Q: The target is the prophage Qin transcriptional repressor DicC, from Enterobacterales.

Target sequence: MHKNDVIAYFGNGTKTARALGISKSTVSLWDVVIPWKYALLVEKVTKGGIKYDAALYQKNNTAGCNHQ

Starting minibinder: SSPADRRFRLTMEVPRDIAREKSPEKYQALEEFAIELRAARRARRAGEPLSPENRFFEPFSDRQLDMMERLANEVIPRLRKALAAEAAAKKKNQ

In silico complex, binder last:
Amino acid sequence: MHKNDVIAYFGNGTKTARALGISKSTVSLWDVVIPWKYALLVEKVTKGGIKYDAALYQKNNTAGCNHQ
Amino acid sequence: SSPADRRFRLTMEVPRDIAREKSPEKYQALEEFAIELRAARRARRAGEPLSPENRFFEPFSDRQLDMMERLANEVIPRLRKALAAEAAAKKKNQ
Repeated sequence: MHKNDVIAYFGNGTKTARALGISKSTVSLWDVVIPWKYALLVEKVTKGGIKYDAALYQKNNTAGCNHQ
Repeated sequence: SSPADRRFRLTMEVPRDIAREKSPEKYQALEEFAIELRAARRARRAGEPLSPENRFFEPFSDRQLDMMERLANEVIPRLRKALAAEAAAKKKNQ
């Protein structure tokens, strides 16, 4: 689940944090791919509007290795 | 209610939704959730700060973490059995 998709869904980082019950600082610290635990919460809160993508969270997959 | 109470309630619903969906890929996420939850509870009992990957559990009380672990222990074996039954049925039809 990509941070930009989540931010766009909720409107901004503050609204995203409020919807999930987390701090704005937590949202601000997310990388391009958000942590999988927060991804599951986002899918729940959006009622499937953004779906959990397990392929982004495979053990040998890192968000920083895009040129492979 | 408070932001932490909302997050607790939502977190308790996620394992139930995964069990209903019978998703193999979310089953793996649920197993990892239980492993991280146990590690977070262990660290808290030891008086240690949570690791960055376990910070997700930081705002929850010991009682809330216990409730989450009990739910995961109930759901994981039920879902594992359901997924195995569906996989067996698919192999028969191939």

All structures and binding effects here are computed, and would need confirming by experiment. What does E13T do to the binder?

A: Predicted binding is essentially unchanged. In the binder's first helix, threonine rests against target Lys44 as glutamate does, suggesting the charge is dispensable here. Elsewhere, binder Arg6 loses its hydrogen bond to the backbone of target Ala19, and binder Phe57 leaves target Lys37. The starting design remains the running best.

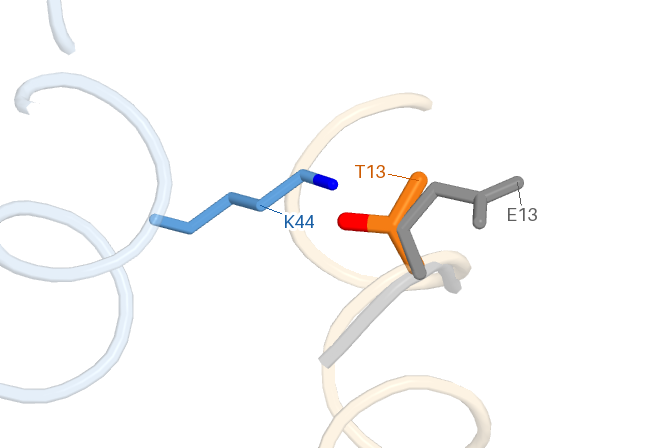
E13T beside target Lys44, with the old side chain gray, the new one orange and target residues blue. Each close-up shows one of several predicted models, with close polar atoms joined by dashes; the text follows the consensus of the predictions, so the two can differ.

Q: What about E25Y with E32F?

A: Predicted binding is reduced, and the pair is dropped. These second-helix glutamates lie against target Ala54 and Trp36, respectively. With aromatic rings replacing them, the binder has no reliable placement. Bulk or lost polarity could be responsible, at either position.

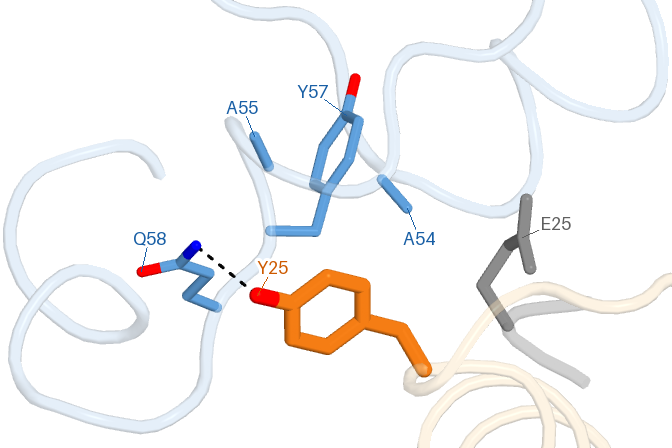
E25Y with target Ala54, Ala55, Tyr57 and Gln58.

Q: And F33K with F57W?

A: Predicted binding is sharply reduced, so neither stays. Binder Phe33, in the second helix, contacts target Trp36 and Lys37, while Phe57 reaches Lys37 from a loop. The edited binder's position is uncertain. Lysine may be repelled by Lys37, or tryptophan may be too large.

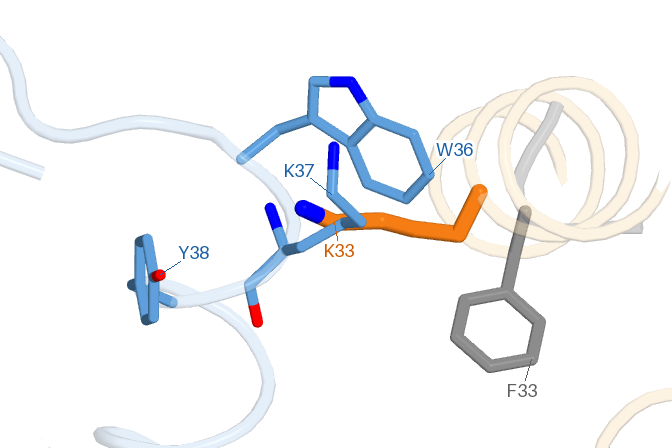
F33K laid onto the earlier design's pose, with target Trp36, Lys37 and Tyr38.

Q: How does F57D fare alone?

A: It greatly reduces predicted binding and is discarded. Aspartate could in principle pair with target Lys37, yet no dependable complex emerges. Phenylalanine's ring, lying against the lysine, seems to offer more than an opposite charge does.

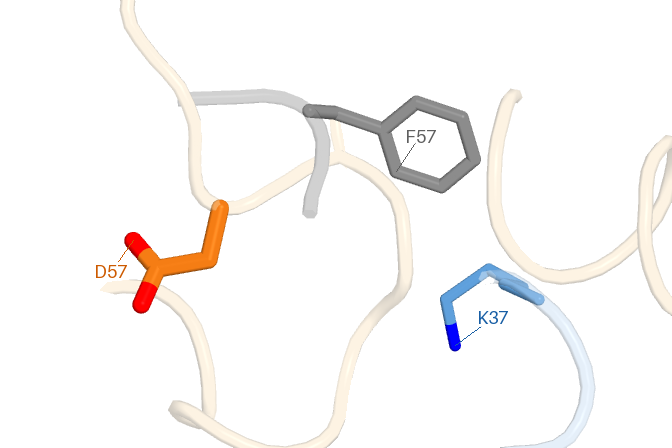
F57D beside target Lys37.

Q: What happens with R7Q?

A: Predicted binding is greatly improved, making this the running best. Arginine in the first helix touches target Ile22 and Leu41; glutamine touches Gly21 and Ile22. Binder Arg6 also gains contact with target Leu20 and Gly21, though binder Glu36 leaves target Trp36. A shorter, neutral side chain may let the helix settle closer to this uncharged patch.

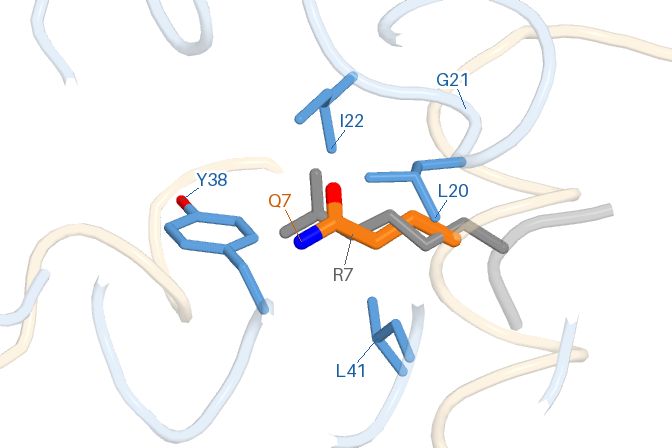
R7Q with target Leu20, Gly21, Ile22, Tyr38 and Leu41.

Q: Building on that, what does L83V do?

A: Predicted binding is reduced, so leucine stays. Neither residue at this third-helix position keeps contact with the target, leaving the result unexplained by the interface. Valine suits helices less well, which might matter.

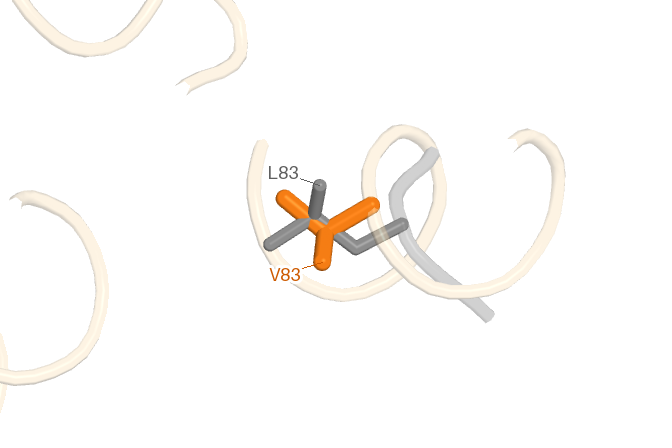
L83V, with no target residue close enough to draw.

Q: What about E32R with K90R?

A: The pair improves predicted binding and joins Q7 in the running best, so it now carries R7Q, E32R and K90R. Binder Arg32 lies against target Trp36, as glutamate does, while position 90 in the third helix has no lasting target contact either way. Arginine's flat, positive end can suit an aromatic ring, but neither edit can be credited alone.

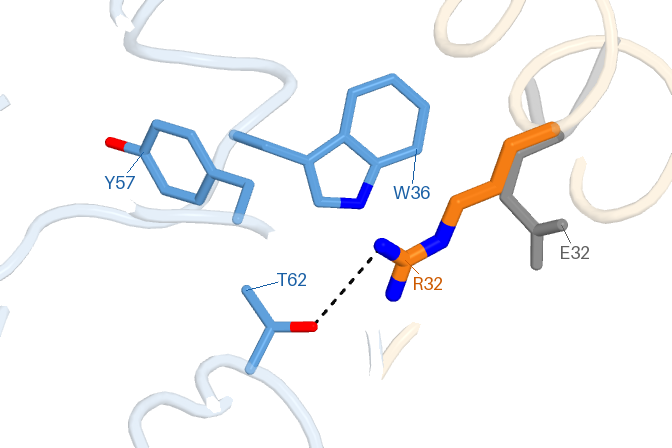
E32R with target Trp36, Tyr57 and Thr62.

Q: And A29E?

A: Predicted binding is reduced, and alanine is retained. In the second helix, glutamate preserves the contact with target Trp36 and adds packing and a hydrogen bond with target Tyr52. Binder Val14 gains target Lys44, but binder Phe33 loses target Lys37. Crowding or partly burying a charge may cost more than the new bond returns.

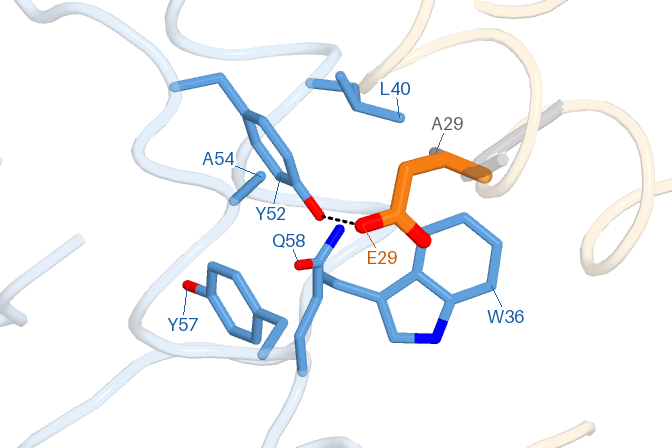
A29E with target Trp36, Leu40, Tyr52, Ala54, Tyr57 and Gln58.

Q: How about R41M with E69L?

A: Predicted binding stays about level, as does the running best. Both edits exchange charged side chains for hydrophobic ones, in the second and third helices, and neither position steadily touches the target before or after.

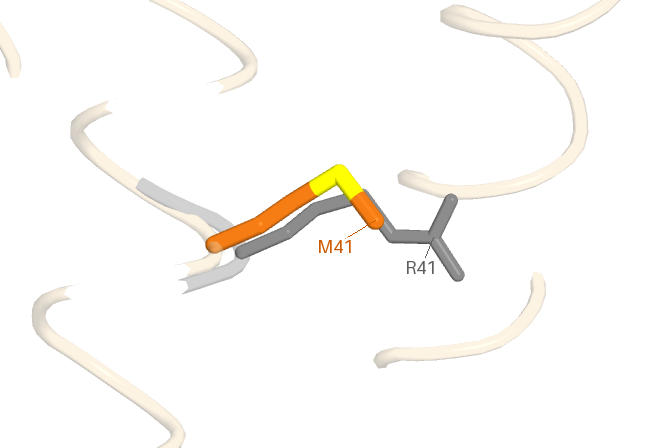
R41M, with no target residue near enough to show.

Q: What comes of Q7D with E13D?

A: A large reduction in predicted binding, so both are set aside. Aspartate at 7 only grazes target Leu20, Gly21, Ile22 and Leu41. Aspartate at 13 still meets target Lys44, but without the salt bridge Glu13 makes in the running best. Binder Arg6 loses its packing against target Leu20 and Gly21, and binder Leu10 leaves Leu20. These short, charged residues may loosen the first helix's fit.

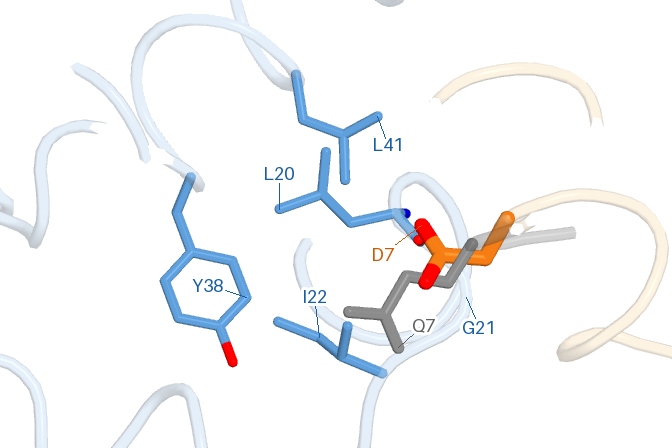
Q7D with target Leu20, Gly21, Ile22, Tyr38 and Leu41.

Q: What does F57M do?

A: Predicted binding is much reduced, and Phe57 stays. Methionine is hydrophobic too, but with it replacing the ring against target Lys37, the binder cannot be placed reliably. Taken with F57D, this suggests that phenylalanine's shape or aromatic character matters.

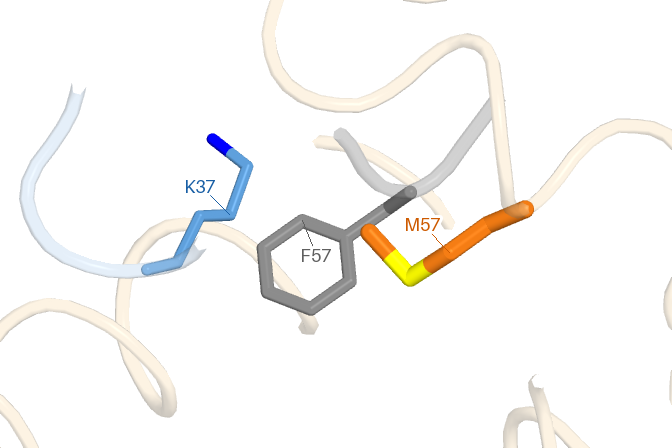
F57M beside target Lys37.

Q: And E13P, D17Y and E53R together?

A: They reduce predicted binding severely and are not kept. In the running best, Glu13 and Asp17 form salt bridges with target Lys44, and the backbone of loop residue Glu53 hydrogen-bonds to target Lys37. The new arrangement is uncertain. Proline may distort the helix, tyrosine removes a charge partner, and arginine may repel Lys37; their shares cannot be separated.

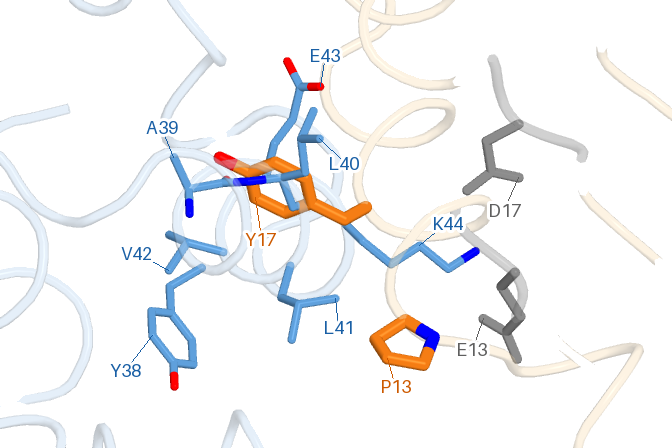
E13P and D17Y laid onto the earlier design's pose, with target Tyr38, Ala39, Leu40, Leu41, Val42, Glu43 and Lys44.

Q: What about Q28R, A72T and E86D?

A: Predicted binding is improved, and all three enter the running best. Position 28 is in the second helix and the others in the third; none holds a target contact before or after. Binder Leu10 newly touches target Lys44, hinting at an indirect adjustment, but the contacts do not reveal which edit helps.

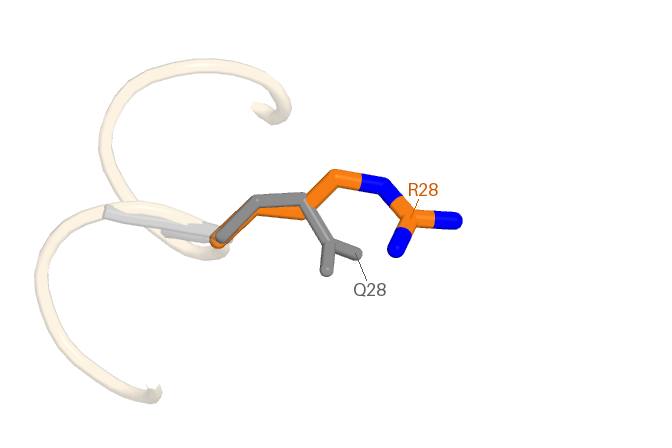
Q28R, with no target residue close enough to draw.

Q: How does L71F fare?

A: Predicted binding is markedly reduced, so Leu71 remains. Neither side chain at this third-helix position steadily meets the target, yet binder Leu10 loses target Lys44. The larger ring may disturb the binder's own packing.

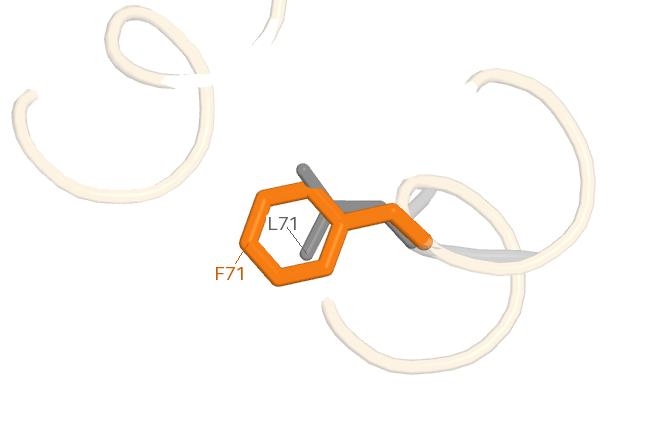
L71F, with no target residue near enough to show.

Q: And L10I with E36R?

A: The pair strongly reduces predicted binding and is left out. Binder Leu10 nestles against target Leu20, Lys44 and Val45. Binder Glu36, in the second helix, touches target Trp36 and forms a salt bridge with Lys37. After the edits, no trustworthy placement emerges. Isoleucine's branching may fit poorly, or arginine may turn attraction to Lys37 into repulsion.

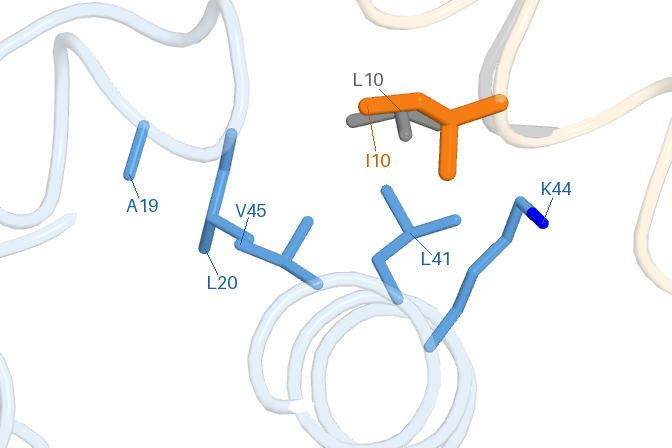
L10I laid onto the earlier design's pose, with target Ala19, Leu20, Leu41, Lys44 and Val45.

Q: What happens with E25D and S51A?

A: Predicted binding is practically unchanged, and the running best stands. Aspartate keeps glutamate's charge and its contact with target Ala54. Loop position 51 has no persistent target contact as serine or alanine.

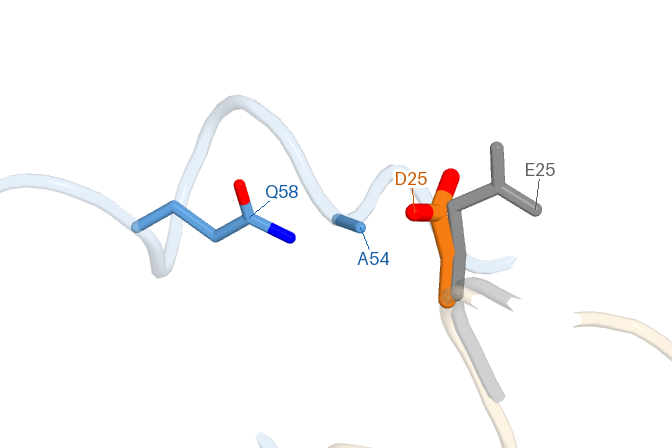
E25D with target Ala54 and Gln58.

Q: Which design is best overall?

A: The one carrying R7Q, Q28R, E32R, A72T, E86D and K90R. Its predicted binding is greatly improved over the start, and its interface is modelled with confidence.

Final sequence: SSPADRQFRLTMEVPRDIAREKSPEKYRALERFAIELRAARRARRAGEPLSPENRFFEPFSDRQLDMMERLTNEVIPRLRKALAADAAARKKNQ

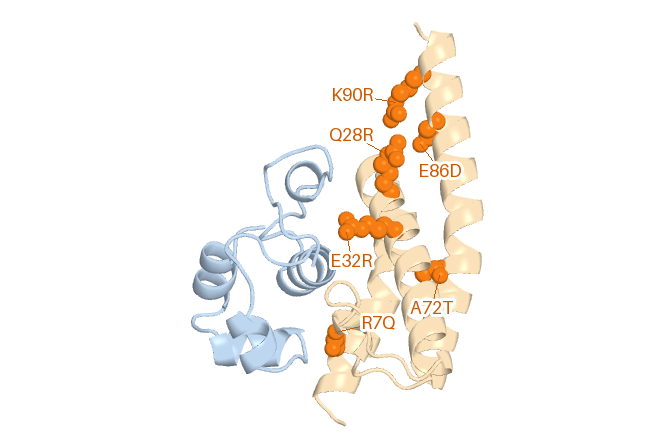
The whole final complex, with the target pale blue, the binder pale orange and side chains that differ from the start as orange spheres.

Q: What does this target want from a binder?

A: Along the binder's first helix, the predictions favor neutral glutamine at 7 beside target Gly21 and Ile22, with Arg6 hydrogen-bonding to the backbone of target Ala19. The best design keeps hydrophobic Leu10 against target Leu20 and Val45, and acidic Asp17 paired with target Lys44. Position 13 tolerates threonine in the starting design.

In the second helix, they favor small Ala29 against target Trp36, with Phe33 alongside and possibly arginine at 32. Binder Lys26 and Glu36 complement the charges of target Glu43 and Lys37. From the binder's loop, Phe56 and Phe57 cover target Lys37, and Phe57 fares better than aspartate or methionine. Support for Leu10, Asp17, Phe33 and Glu36 comes only from combined edits, and Arg6, Lys26 and Phe56 are never varied.

The predictions argue against glutamate at 29, paired aspartates at 7 and 13, paired aromatics at 25 and 32, and proline at 13 with its accompanying edits. They also favor keeping Leu71 and Leu83, even though neither steadily touches the target.